# Nanobody side chains at a helical face of a STAS/SEC14 domain

A surface that mixes hydrocarbon with charge poses a chemical problem: a binder must cover the nonpolar groups while leaving the polar ones with water or a suitable partner. The site examined here, on a STAS/SEC14 domain-containing protein from Microbulbifer, was largely helical and placed aliphatic and aromatic side chains beside arginine, glutamine, histidine and glutamate.

Target sequence: MGFQIRFNSAVRTVSAIFFDRVELADKIASARQVAEKYGHLNPLSILVDVRNADIDMTIEERRQFGAFAAHLPGLSHARIAVLHAADRNANVVINSTAQSEGMHIVEFVSEQAALNWLRSADTSDVPAGH

Starting nanobody (VHH) sequence: EVKLVESGGGLVQPGGSLRLSCAASGFTGSILLMGWYRQTPGKQRDLVADILNSGTAIYGDSVKGRFTISRDNTKNTVYLQMNSLKPEDTAVYYCAAFIVGRRSRYYWGQGTQVTVSS

A model of the two together, with the target as the first chain:
Amino acid sequence: MGFQIRFNSAVRTVSAIFFDRVELADKIASARQVAEKYGHLNPLSILVDVRNADIDMTIEERRQFGAFAAHLPGLSHARIAVLHAADRNANVVINSTAQSEGMHIVEFVSEQAALNWLRSADTSDVPAGH
Amino acid sequence: EVKLVESGGGLVQPGGSLRLSCAASGFTGSILLMGWYRQTPGKQRDLVADILNSGTAIYGDSVKGRFTISRDNTKNTVYLQMNSLKPEDTAVYYCAAFIVGRRSRYYWGQGTQVTVSS
């Protein structure tokens, strides 16, 4: 049951790192913290790291959170790179729901590829490391 | 039309208690979370408390241990029990609900004043 929010000012990137058991309340709390502290940034670049997370949410909860994230003021304008384990995409239902609601999300298995995409001026959605 | 109707605000002395309620009506879809924000003049709205349909509550740091949020799902109503009130709790308290549906978004009540003063 945990997450950590970090900001790397050198590259203006917010990292939301999820670990252990992650429930709906954790996802909501993390989204609110990012929106409150960093929602004024434009562009807003976020790395969501779920490689070590056990996301304990129902399919309905995952869809609800995806919709929430896509429409939360201070978060909805973000470019989001989701970094997941090579053999498990723990965030896939959240990502697909948020994408269908207009959020700019791209999935990665390589941290370097995710960071490169976040730093680019181009909004290309070509995923690397799948 | 979605309506959130707050009640229970007012004037109370330091150390006193108030109970706020908020009823949601006129919506389609489902309420993901419902709760309370507060705002003092010149400041942004701060989270006071939220509650999920599961009953899981989320509190702002300044109110933990003093405030309790609860929900009656059969009435789409949330309650905020506010104990050990301090002058710094003085604010307009807004009910807020995030409703998931065809147009997922936050909805807000009109606000109710809470004043903690001698």
């Amino acid at each position: 049951m945990g997450f950590q929010i970090r900001f790397n000012s050198a590259v203006r990137t917010v990292s939301a790192i999820f670990f252990d058991r992650v429930e709906l309340a954790d996802k909501i709390a993390s989204a609110r913290q990012v929106a409150e502290k960093y929602g004024h940034l434009n562009p807003l670049s976020i790395l969501v790291d779920v490689r070590n997370a056990d996301i304990d949410m129902t399919i309905e909860e995952r869809r609800q959170f995806g919709a929430f994230a896509a429409h939360l003021p201070g978060l909805s304008h973000a470019r989001i790179a989701v970094l997941h384990a090579a053999d498990r995409n723990a965030n896939v239902v959240i990502n697909s729901t948020a994408q269908s609601e207009g959020m700019h999300i791209v999935e990665f298995v390589s941290e370097q590829a995710a960071l490169n995409w976040l730093r680019s001026a181009d909004t290309s959605d070509v995923p690397a490391g799948h | 039309e979605v309506k959130l109707v707050e009640s229970g605000g007012g004037l109370v002395q330091p150390g006193g208690s108030l109970r706020l309620s908020c009823a949601a009506s006129g919506f389609t879809g489902s309420i993901l979370l419902m709760g309370w924000y507060r705002q003092t003049p010149g400041k942004q709205r701060d989270l006071v408390a939220d509650i999920l349909n599961s009953g899981t509550a989320i509190y702002g740091d300044s109110v933990k241990g003093r405030f309790t949020i609860s929900r009656d799902n059969t009435k789409n109503t949330v309650y905020l029990q506010m104990n050990s009130l301090k002058p710094e709790d003085t604010a307009v308290y807004y009910c807020a609900a995030f409703i998931v549906g065809r147009r997922s978004r936050y909805y807000w009540g009109q606000g109710t004043q809470v004043t903690v003063s001698s």

All structures and binding outcomes came from prediction, and none was measured. Each trial made one mutation in the reference, the best design up to that point, and was compared with it. Residues were numbered sequentially along each chain, without an antibody numbering scheme.

## CDR3 and the helix bearing target F68

Trial 1 introduced R105G in CDR3, where the arginine had no consistent contact with the target. The predicted effect was positive, and the variant became the reference. G105 only grazed target H71, but binder V100 gained contact with target A67. Removing a long, unengaged side chain may have let the loop settle closer to the helix.

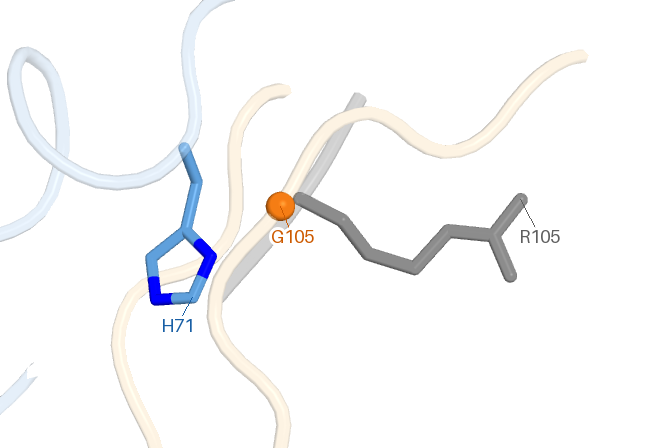
R105G beside target H71, with the old side chain in gray, the new residue in orange and target residues in blue. Throughout, dashed lines are the polar contacts of just the one model drawn; a bond that most other predictions lack is treated as absent in the text.

In trial 2, F98M replaced a CDR3 ring that lay against target A67, F68 and H71. The predicted effect was strongly negative, and F98 was retained. Methionine reached the same residues, while contacts elsewhere shifted, including the loss of one between binder L52 and target L24. A flexible thioether probably matched these partly aromatic surroundings less well than a flat, rigid ring.

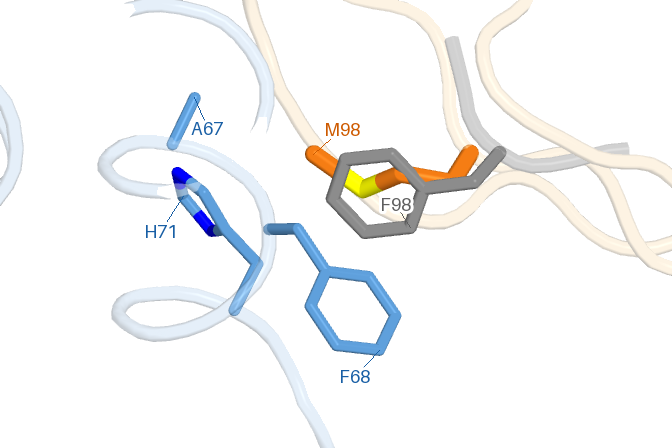
F98M with target A67, F68 and H71.

Trial 3, V100G, removed a CDR3 side chain that rested on target Q64 and A67. This had a large negative predicted effect, leaving the reference unchanged. The variant could not be placed reliably on the target, so its contacts were unknown. Valine plausibly supplied both nonpolar surface and a restraint on loop shape.

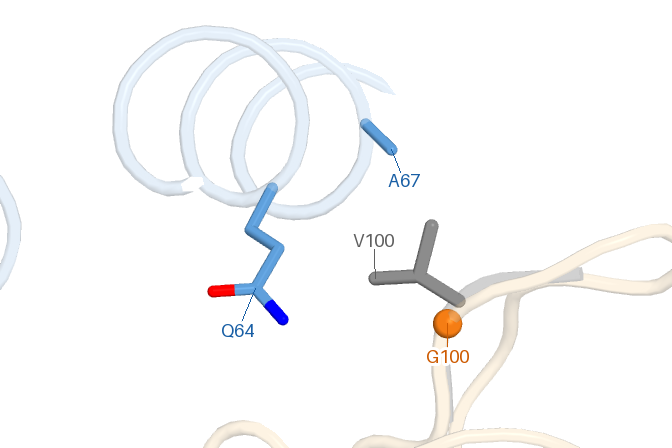
V100G with target Q64 and A67.

## The CDR2 loop

Trial 4 made S54G at a CDR2 serine with no persistent partner on the target. The predicted effect was neutral, and the mutation was not carried forward. Glycine was equally unengaged, suggesting that the serine hydroxyl contributed little to the interface.

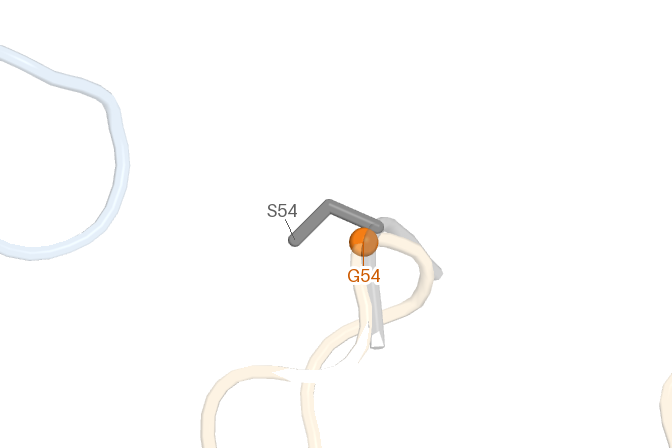
S54G, with no target residue near enough to be drawn.

The neighboring asparagine, hydrogen-bonded to target Q64, was shortened by N53S in trial 5. With a positive predicted effect, this mutation joined R105G in the reference. Serine made only glancing contact with target Q64, so the contacts did not explain the gain. One possibility was that the original hydrogen bond had not repaid the cost of ordering and desolvating the amide.

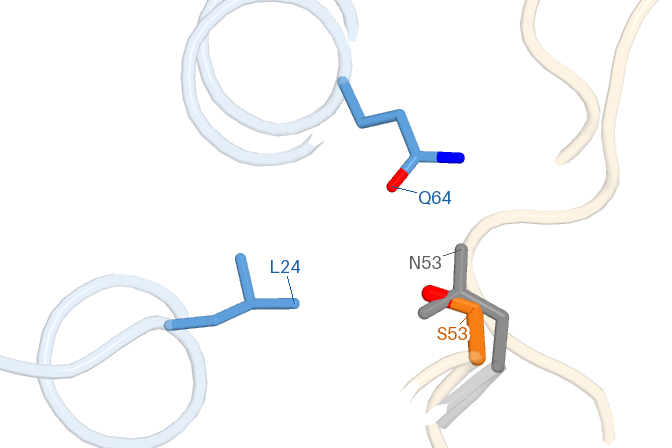
N53S with target L24 and Q64.

## CDR3 and CDR1 around target F68

Trial 6 tested F98L at the CDR3 phenylalanine that met target A67, F68 and H71. The predicted effect was sharply negative, and the reference stood. No dependable bound arrangement emerged for the variant. Since leucine is also nonpolar, the result suggested that hydrophobicity alone could not replace the ring.

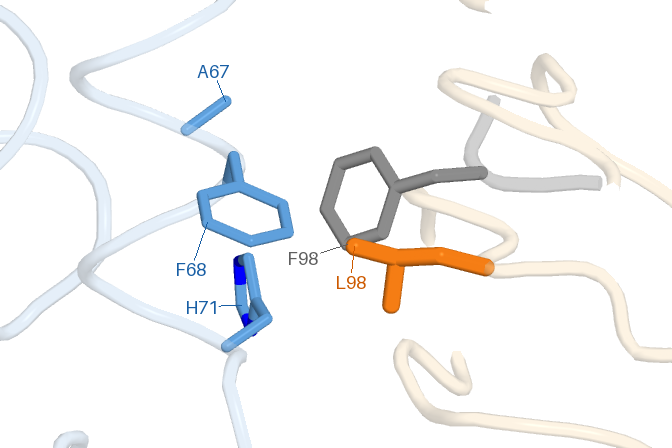
F98L with target A67, F68 and H71.

In trial 7, S104V altered a CDR3 serine that lightly brushed target A67, H71 and E101. Its predicted effect was negative, so serine stayed. Valine sat more fully against target A67 and H71, yet the added contact brought no benefit. A larger side chain may have been awkward to fit here, or may have kept water from the nearby polar groups.

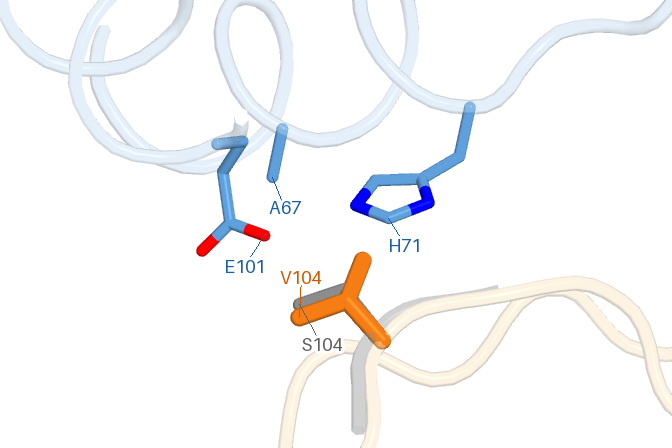
S104V with target A67, H71 and E101.

Trial 8 moved to CDR1 with L33W, at a leucine in marginal contact with target I28, R32 and F68 in the reference. A strongly negative effect was predicted, and leucine was kept. The position of the variant on the target was uncertain. The indole was probably too bulky, since light contact need not mean that there is room to spare.

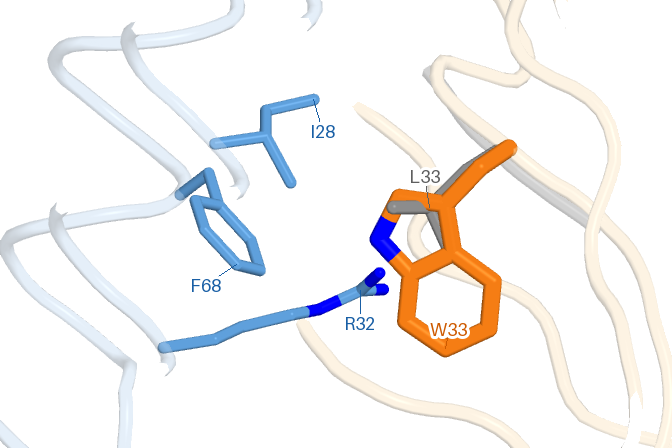
L33W with target I28, R32 and F68.

Y106E, in trial 9, replaced a CDR3 tyrosine that hydrogen-bonded to target R32 and leaned on target F68. The predicted effect was strongly negative, and the mutation was dropped. Although glutamate can pair with arginine, E106 found no lasting partner, and binder L32 lost contact with target L24. The shorter acid presumably could reproduce neither the reach of tyrosine nor its aromatic surface.

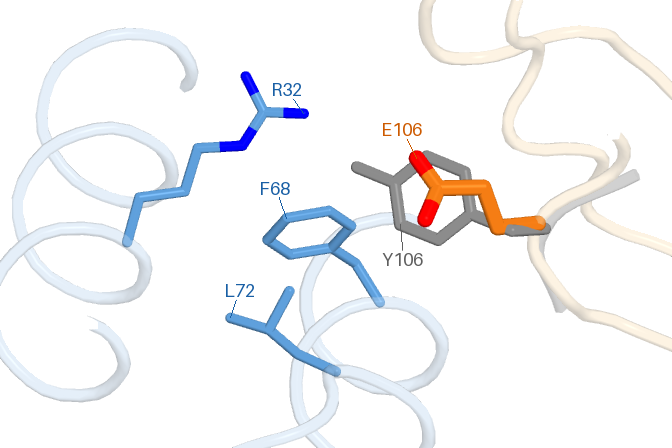
Y106E with target R32, F68 and L72.

## CDR2 and CDR3 across the helical face

Trial 10 introduced I58F in CDR2, where isoleucine only skimmed target R32. The predicted effect was positive, and the reference now carried R105G, N53S and I58F. The new ring lay against target A25 and I28, although binder L32 lost its contact with target L24. Phenylalanine probably covered a nonpolar stretch of helix that the shorter isoleucine had not reached.

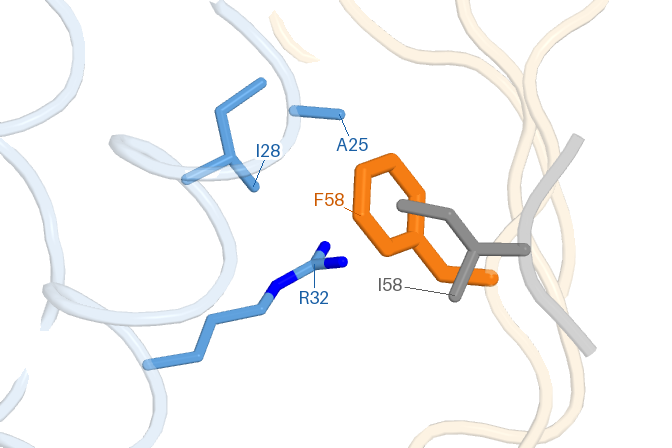
I58F with target A25, I28 and R32.

In trial 11, F98I put a β-branched side chain in place of the CDR3 ring spanning target A67, F68 and H71. The predicted effect was negative and large, so F98 remained. Of those partners, isoleucine kept only F68, and binder Y106 lost its hydrogen bond to target R32. New hydrogen bonds from binder S104 to target H71 and E101 did not compensate. The loop appeared to have rearranged around the smaller residue.

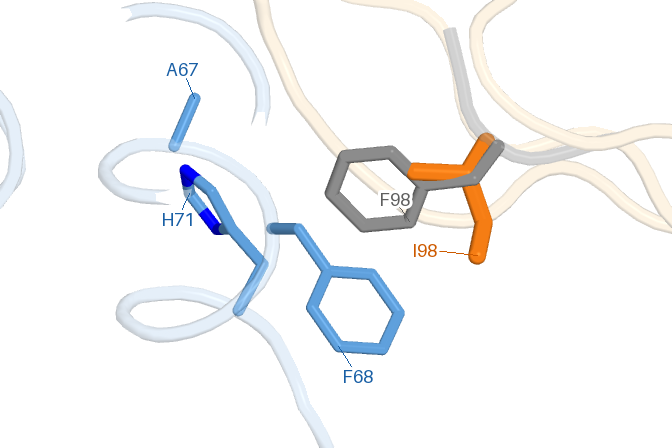
F98I with target A67, F68 and H71.

Trial 12, Y106F, removed the hydroxyl from the CDR3 tyrosine, which in this reference hydrogen-bonded to target R32 and contacted target F68 and P73. A large negative effect was predicted, and tyrosine was retained. Phenylalanine lost these contacts and lay against target H71 instead. The hydroxyl therefore seemed to position the ring as well as provide a polar link.

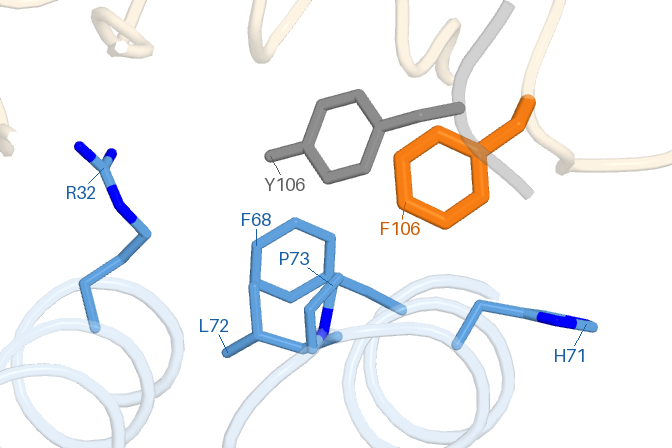
Y106F with target R32, F68, H71, L72 and P73.

Trial 13 placed a long cation in CDR3 through S104R, at the serine that loosely bordered target A67, H71 and E101. The predicted effect was strongly negative, and the reference was unchanged. Arginine formed a salt bridge with target E101, but the hydrogen bonds from binder S30 to target Q64 and from binder Y106 to target R32 disappeared. Binder V100 also parted from target A67. Accommodating the larger residue probably displaced the nanobody from interactions worth more than the new ion pair.

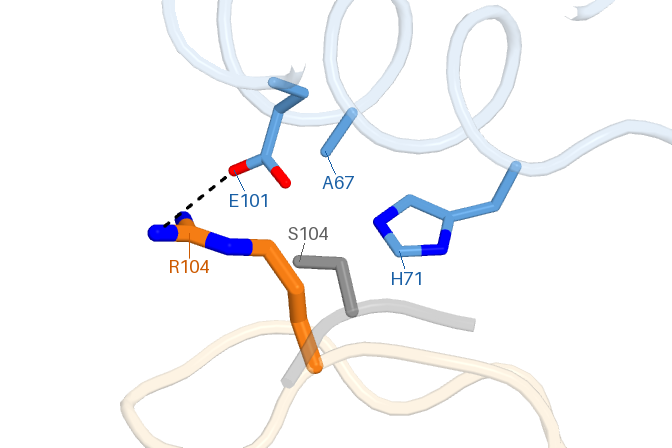
S104R with target A67, H71 and E101.

In trial 14, L52P changed a CDR2 leucine nestled against target L24 and I28. The mutation had a strongly negative predicted effect and was set aside. Proline retained only target I28, and binder F58 lost its contacts with target A25 and I28, although binder L32 and T56 picked up target L24 and A25, respectively. The backbone constraint of proline may have reshaped CDR2 and drawn the F58 ring off the helix.

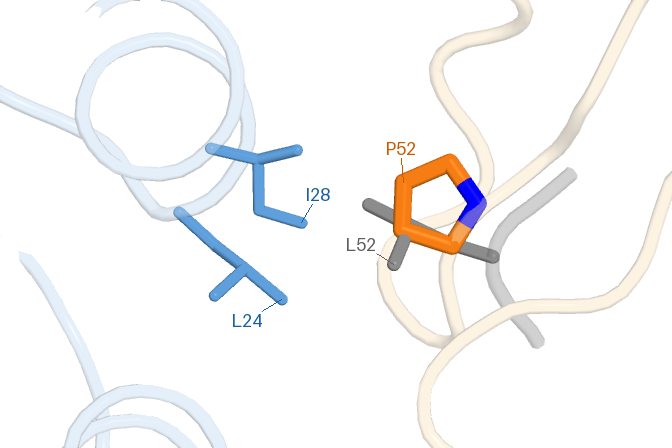
L52P with target L24 and I28.

Trial 15 made F98V, shrinking the CDR3 side chain that covered target A67, F68 and H71. Its predicted effect was heavily negative, and phenylalanine was kept. Like isoleucine, valine held only target F68, and the bond between binder Y106 and target R32 was lost while binder S104 gained a backbone hydrogen bond with target H71. Taken together, the substitutions at this position pointed to a need for a broad, planar side chain.

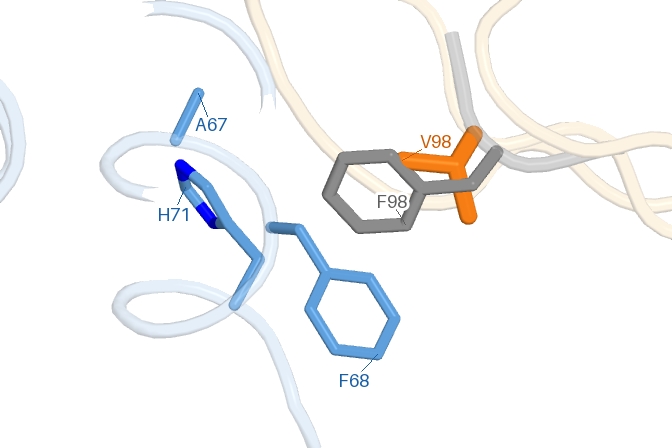
F98V with target A67, F68 and H71.

A57G, in trial 16, removed a CDR2 methyl group that made no regular contact with the target. The predicted effect was essentially neutral, and alanine stayed. Glycine likewise did not engage the target, consistent with a side chain that mattered little to the interface despite adjoining binder F58.

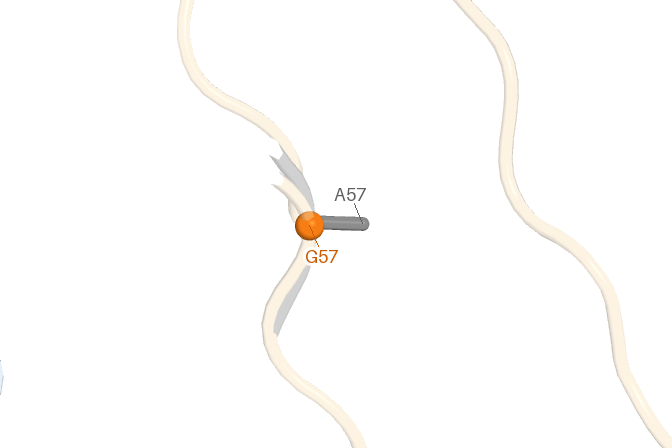
A57G, with no target residue close enough to show.

## The assembled interface

The best design overall was the reference established in trial 10, combining N53S, I58F and R105G. In predicted binding it ranked far above the starting design, and its interface was modelled with confidence.

Final nanobody sequence: EVKLVESGGGLVQPGGSLRLSCAASGFTGSILLMGWYRQTPGKQRDLVADILSSGTAFYGDSVKGRFTISRDNTKNTVYLQMNSLKPEDTAVYYCAAFIVGRRSGYYWGQGTQVTVSS

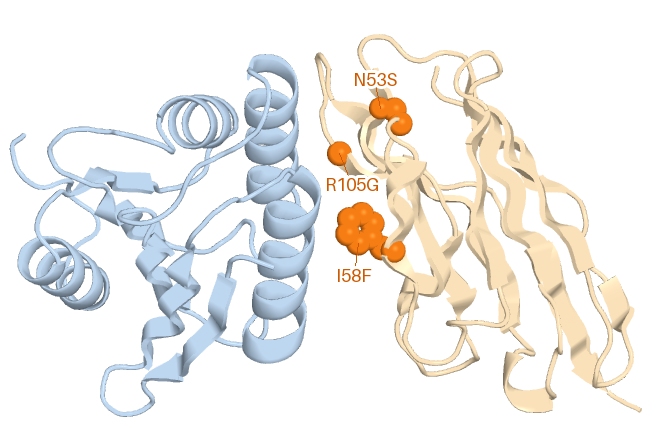
The whole final complex, with the target in pale blue, the binder in pale orange and side chains differing from the start as orange spheres.

The predictions favored a binder that covered the nonpolar parts of this face with well-fitted side chains and gave target R32 and Q64 polar partners. In CDR3, that meant an aromatic F98 against target A67, F68 and H71, a compact V100 against target Q64 and A67, and Y106 with its ring on target F68 and P73 and its hydroxyl at target R32. In CDR2, it meant an aliphatic L52 and an aromatic F58 along target L24, A25 and I28. Binder L33 bridged target I28 and F68. The model also had binder L32 against target Q64 and F68, binder S30 hydrogen-bonded to target Q64, and binder D50 in a salt bridge with target R32, although no trial varied these three positions.

At the margins, the predictions preferred small binder residues, with serine at 53 and 104 and glycine at 105, and were indifferent to glycine at 54 or 57. They disfavored nonaromatic replacements at 98, loss of the hydroxyl or ring at 106, glycine at 100, proline at 52, and added bulk at 33 or 104, even where that bulk created a new contact or salt bridge.